User: The target is the copper amine oxidase N-terminal domain-containing protein from Paenibacillus sp. N3.4.

Target sequence: MAKAETIQLDLLTNDSLKSPEGVTLVPLRKVAEGLGYEVKWITSEFAAELNKGAEWTNVIVGKNAYFYGKLAPITLEAAPVIQNESLYVPLTFVSDILHADVRNGDSGDIHIEKLK

Starting binder: GPEVKMINKEFEGTARFESEDDTLNVDLDFTLKKTGRKVSGTFTLKNYKDIVDDGDMSKLFKIIYKKMRELEKKNLLQ

Modelled complex:
């Protein structure tokens, strides 16, 4: 039986951040591009638009409301945060919005796998 | 407009954005991580959409951090 092809992305411990509340935050562009998404900033909306084939999602700076297609937005553990010069989102964005498999490694690294 | 938490090794705080046509007003409230001192200020960017590259807003974030450093310096001289 042929196995579906996947994209694998590993984040080192220093790629992520912990908020004071204990929420793991990951860099949006690095994760999205690493999983094959095109990332476009929409300046007038202060938003990142992610596209991969028919998949569409939208991340609005400062809003804890994450969109996937025409579905009602989902609230996660945190709104996006700007760390240094990059936008960070909860790790659960990767599992719940991008529908990727997420596993925490023993050393605090993060392993991400998504169907192509 | 949007309000976002911004953090780097020097500063932690919020930026609030209000846009009208091609003008962006930015209100900053931040803390110097080394001293705990609080600083606030505002500034305006005209034609801000010409400054921000399509697909990457990092240039705007760099400008905001530069303004935070300017406000820090002005505050120390007072």
């Amino acid at each position: 039986m042929a196995k579906a092809e996947t994209i694998q992305l590993d984040l080192l411990t220093n790629d992520s951040l912990k908020s004071p509340e204990g929420v793991t935050l990951v860099p949006l562009r690095k994760v999205a591009e690493g999983l094959g998404y095109e990332v476009k900033w929409i300046t007038s909306e202060f938003a990142a638009e992610l596209n991969k084939g028919a998949e569409w999602t939208n991340v609005i700076v400062g809003k804890n409301a994450y969109f996937y297609g025409k579905l009602a937005p989902i609230t996660l553990e945190a709104a996006p945060v700007i760390q240094n010069e990059s936008l960070y989102v909860p790790l659960t964005f990767v599992s719940d919005i991008l529908h990727a498999d997420v596993r925490n490694g023993d050393s605090g690294d993060i392993h991400i796998e998504k169907l192509k | 407009g949007p309000e976002v938490k911004m953090i780097n090794k020097e500063f932690e705080g919020t930026a609030r954005f209000e846009s009208e046509d091609d003008t962006l007003n930015v209100d900053l409230d931040f803390t110097l991580k080394k001293t705990g001192r609080k600083v606030s200020g505002t500034f305006t960017l005209k034609n801000y959409k010409d400054i921000v590259d399509d697909g990457d807003m990092s240039k705007l974030f760099k400008i905001i951090y530069k303004k935070m450093r300017e406000l820090e310096k002005k505050n120390l001289l007072q």

All structures and outcomes here are computed predictions, untested by experiment.

In the first trial, does P2N improve binding over the starting design?

Advisor: No, predicted binding is on a par. This binder loop position trades packing against target F46 for a hydrogen bond to the backbone of target V61, apparently an even exchange. The starting design stays.

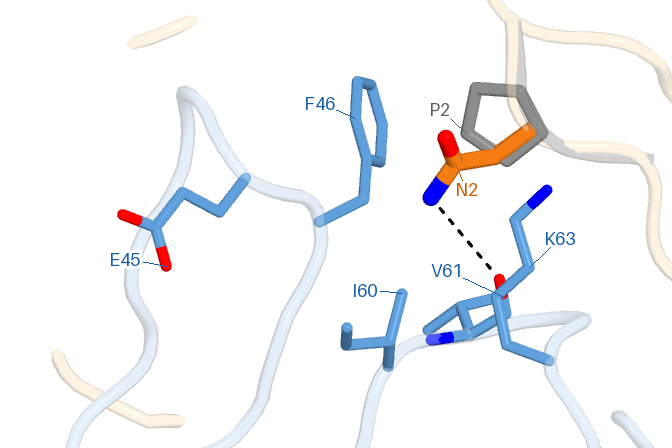
P2N near target F46 and V61, with the old side chain gray, the new one orange and target residues blue. Only one of the repeated predictions is pictured each time, with dashes for its possible hydrogen bonds; the description keeps to bonds found in a majority of the models.

User: Does K5R bind better or worse?

Advisor: Neither, it is predicted to be about the same. In the binder's first strand, arginine keeps the backbone hydrogen bond with target I82. It adds a salt bridge to target E21 and contacts with P20 and V81, without evident benefit.

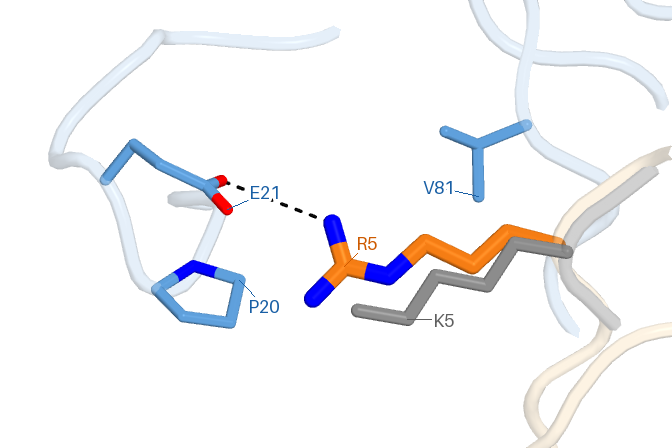
K5R with target P20, E21 and V81.

User: What would you expect from L60P?

Advisor: Expect much weaker binding. Binder L60 has no steady target contact, but it lies in a helix, which proline probably disrupts. The variant cannot be placed reliably on the target.

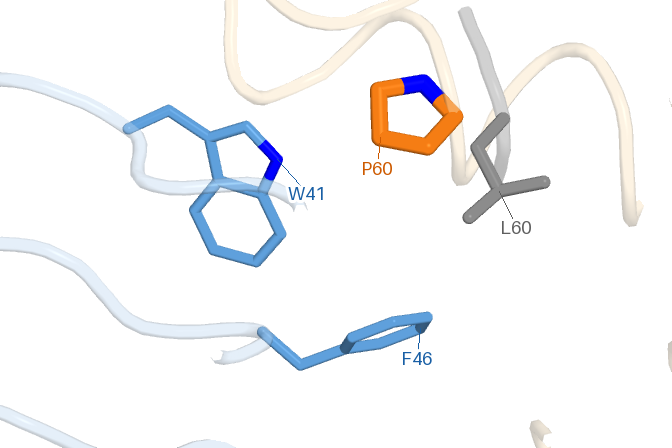
L60P with target W41 and F46.

User: Does M6F/Y48F push affinity up or down?

Advisor: Down, in the prediction. Binder M6 rests against target I82, and binder loop residue Y48 against target T43. The variant's position is uncertain, and this trial cannot separate the two replacements.

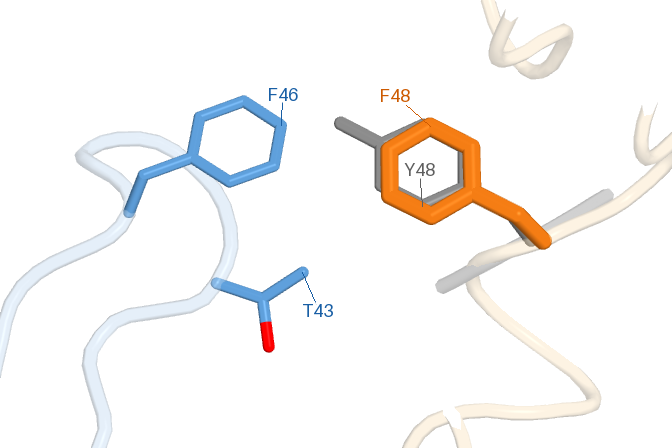
Y48F with target T43 and F46.

User: Summarise the binding consequence of G55M.

Advisor: Reduced predicted binding. The backbone of binder G55, in a loop, hydrogen-bonds to target R29. Methionine gives no dependable arrangement, perhaps because a greasy side chain suits this charged neighbourhood poorly.

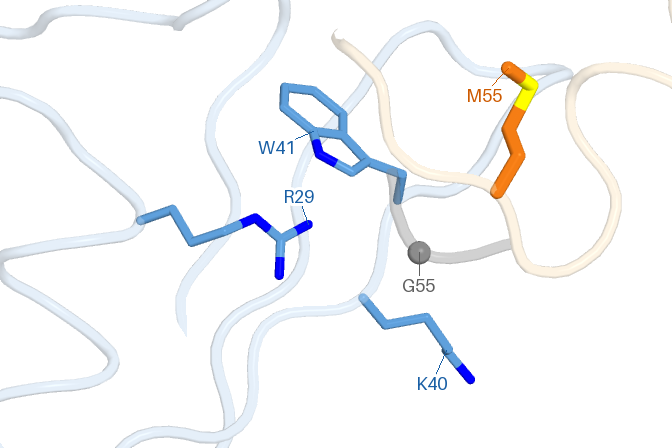
G55M, laid onto the earlier design's pose, with target R29, K40 and W41.

User: Would switching to E3S improve our binder?

Advisor: No, it is modelled as a lateral change. Both side chains only graze target G62 from the binder's first strand, so little seems to depend on them.

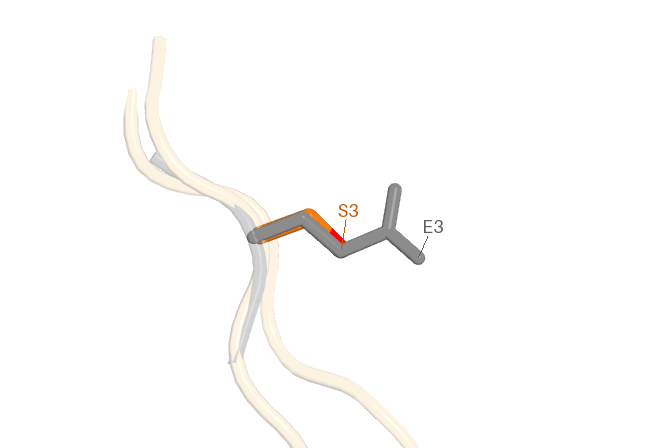
E3S, with no target residue close enough to be drawn.

User: Does M6L improve binding?

Advisor: No, predicted binding declines sharply, with no reliable docking. Leucine is hydrophobic too, but its branched shape may fit against target I82 less well than the binder's flexible methionine.

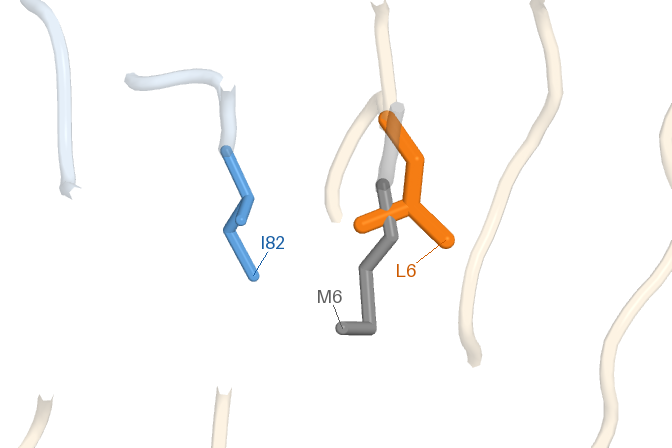
M6L with target I82.

User: Is K5P/V52I better or worse?

Advisor: Far worse by prediction, with no trustworthy placement. Binder K5 pairs its backbone with target I82, while binder loop residue V52 touches target T43. Proline lacks the amide hydrogen used in strand pairing, making it the likelier culprit, though neither replacement is tried alone.

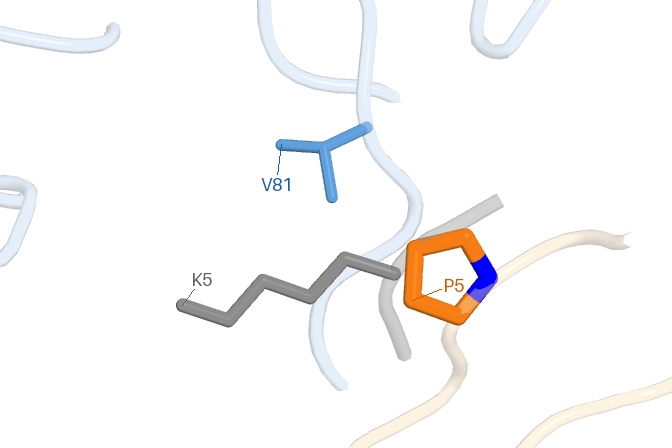
K5P with target V81.

User: What should I expect from D56Q?

Advisor: Expect roughly unchanged binding. The binder's loop aspartate only brushes target R29 and W41, and glutamine makes no lasting contact, so there seems little to lose.

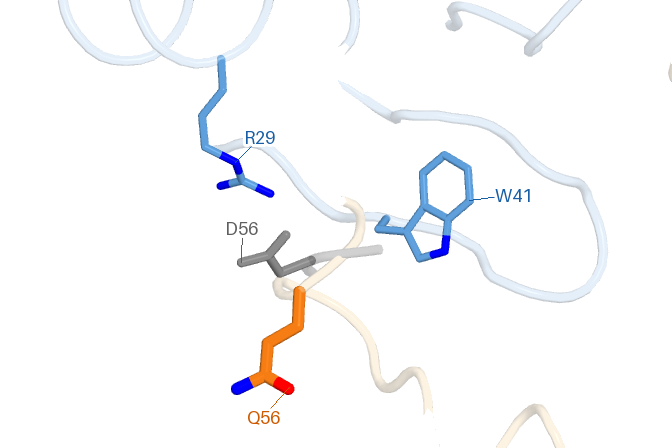
D56Q with target R29 and W41.

User: Which way does F17L move affinity?

Advisor: Up, according to the prediction. Both residues pack against target F46 from the binder's second strand, so the contacts don't explain the gain; the smaller leucine may simply fit better. F17L is carried forward in the best design so far.

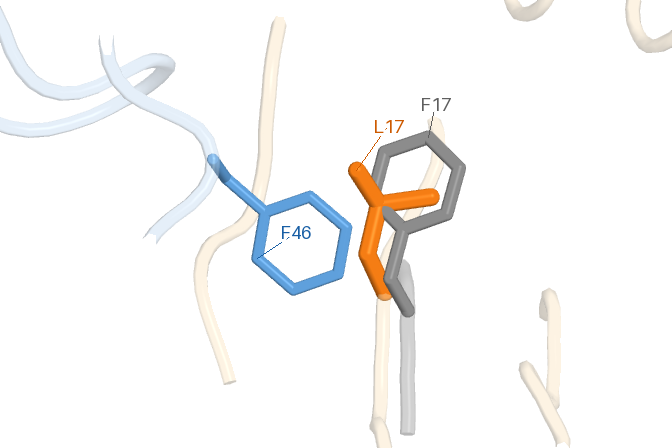
F17L with target F46.

User: Summarise the effect of V4Y.

Advisor: Greatly reduced predicted binding. Binder V4, in the first strand, nestles against target V61, G62 and I82. Tyrosine is probably too large for that space, and the complex becomes uncertain.

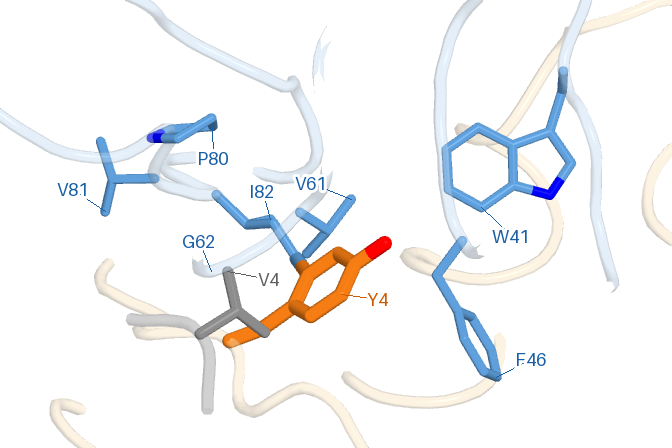
V4Y with target V61, G62, I82 and their neighbours.

User: Would M6F alone improve on the best design so far?

Advisor: No, it is a large predicted setback. Phenylalanine still touches target I82. Binder K5 gains a salt bridge to target E21, and binder I7 and N8 hydrogen-bond to target Q83, but both lose target N84, while binder M57 loses target L87. The ring seems to disturb the strand pairing.

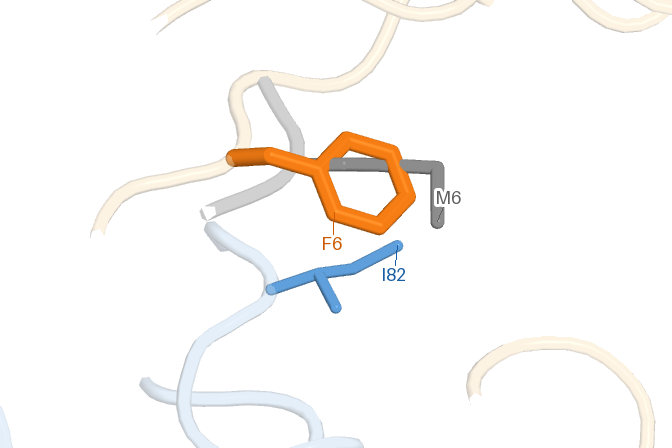
M6F with target I82.

User: Does Y65E improve binding?

Advisor: No, computed binding falls steeply. Y65, in the binder's helix, packs against target N84 and E85 and hydrogen-bonds to the N84 backbone. Glutamate instead brings a negative charge near E85, probably repelling it. Binder I7 and N8 again lose target N84, and binder M57 loses target L87.

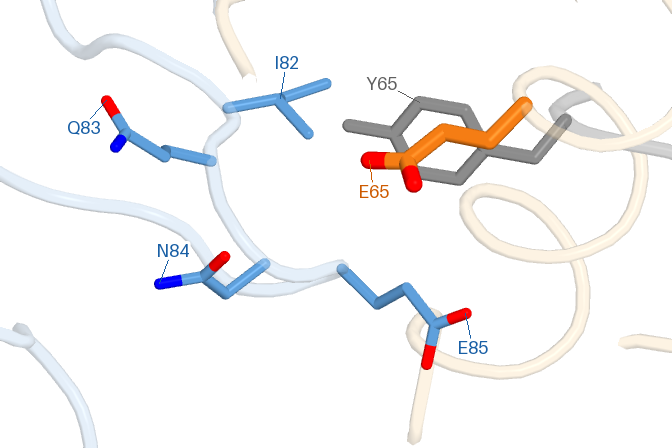
Y65E with target I82, Q83, N84 and E85.

User: Does S19L/Y65F bind better or worse?

Advisor: Better; predicted binding improves. In the binder's second strand, L19 touches target F46 as serine did, but offers more hydrophobic surface. Binder F65 gives up the hydrogen bond to target N84 and packs against target I82. Binder Y48 also gains a hydrogen bond to target T43's backbone, and binder F61 reaches target S86. Neither replacement can be credited alone, and both are kept.

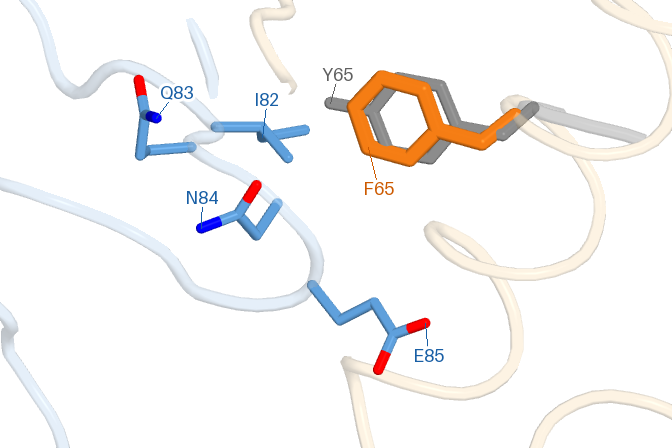
Y65F with target I82, Q83, N84 and E85.

User: What would you expect from M57G?

Advisor: Expect stronger binding. Binder M57 packs against target W41, A48 and L87, whereas glycine hardly touches W41, but the surrounding loop finds new contacts. Binder D53 now rests on W41, binder G55 pairs backbones with it, and binder D54 takes over G55's hydrogen bond to target R29, while binder V52 leaves target T43. Glycine's flexibility may allow this rearrangement. M57G joins the best design so far.

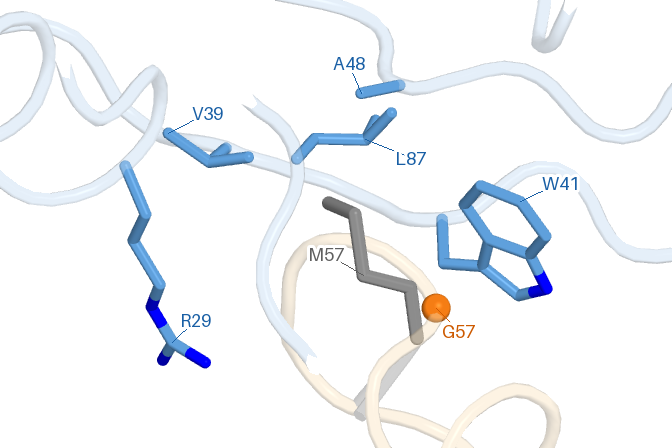
M57G with target R29, W41, A48 and L87.

User: Does G55D push affinity up or down?

Advisor: Neither direction, the prediction suggests. Aspartate keeps the backbone bond with target W41 and adds a salt bridge to target R29. That may be offset as binder D54 loses R29, binder D53 loses W41 and binder L19 loses target S44. Glycine stays.

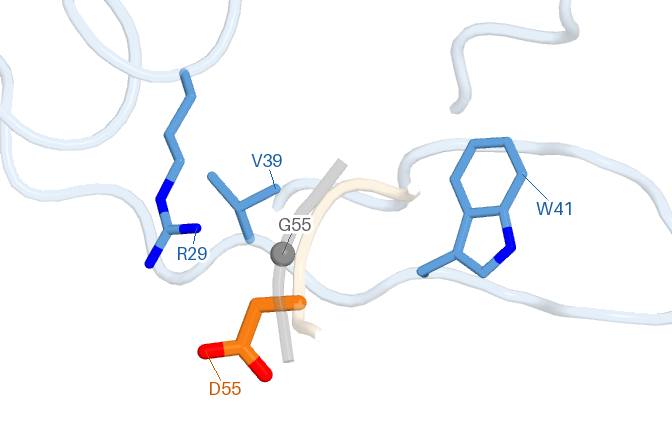
G55D with target R29, V39 and W41.

User: Summarise the consequence of L24V/F61L.

Advisor: Greatly reduced predicted binding, with no dependable complex. L24, in the binder's third strand, touches target F46, while F61 in its helix spans target W41, V61, I82, E85 and L87. Shrinking both probably leaves gaps, though their shares of the loss are unknown.

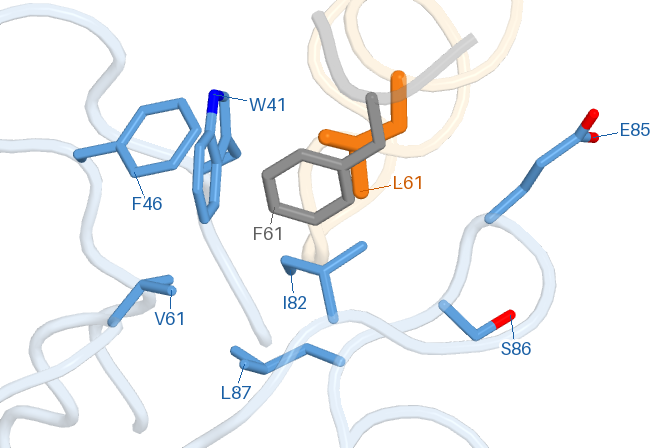
F61L with target W41, V61, I82, E85 and L87.

User: Would K5R improve the best design so far, given the replacements it now carries?

Advisor: No, it is again a lateral change in the prediction. Arginine keeps lysine's packing on target V81 and backbone bond with target I82. Its added salt bridge to target E21 may be too exposed to water to matter. Lysine stays.

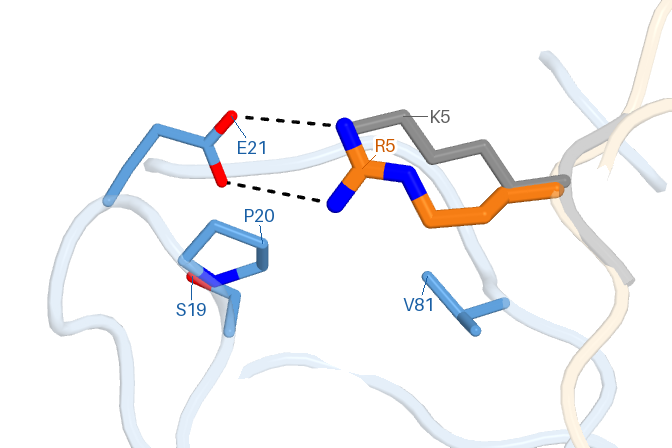
K5R with target S19, P20, E21 and V81.

User: Which design is best overall?

Advisor: The one carrying F17L/S19L/M57G/Y65F. It is predicted to bind far better than the starting design, with a confidently modelled interface.

Final binder: GPEVKMINKEFEGTARLELEDDTLNVDLDFTLKKTGRKVSGTFTLKNYKDIVDDGDGSKLFKIIFKKMRELEKKNLLQ

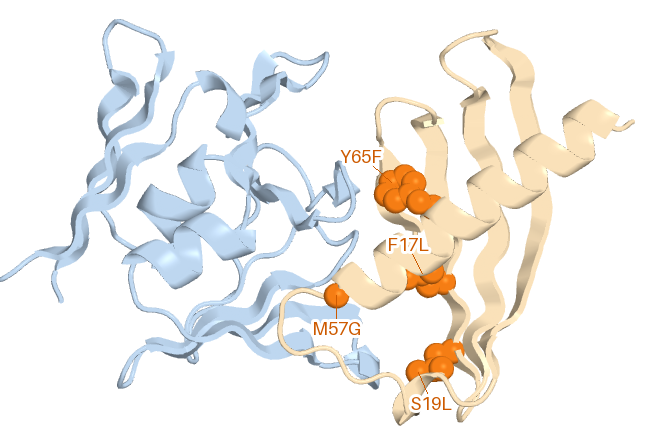
The whole final complex, with the target pale blue, the binder pale orange and side chains that differ from the start as orange spheres.

User: What does this target want from a binder?

Advisor: The predictions favor a strand whose backbone pairs with target I82 and N84 through binder positions 5 and 7, flanked by a compact valine at 4 and a flexible methionine at 6.

They also favor hydrophobic cover for target F46, here from binder leucines 17, 19, 24 and 60, with binder Y48 bridging to target T43. The binder's helix does best with phenylalanines at 61 and 65 against target I82, although neither is tested in isolation. Glycine at binder 57 appears to let the loop backbone reach target W41 and R29.

Extra salt bridges to target E21 or R29 bring no predicted gain. The predictions argue against proline in the binder's helix and probably its pairing strand, a bulky ring at binder 4, leucine or phenylalanine at 6, methionine at 55, negative charge at 65, and shrinking 24 and 61 together.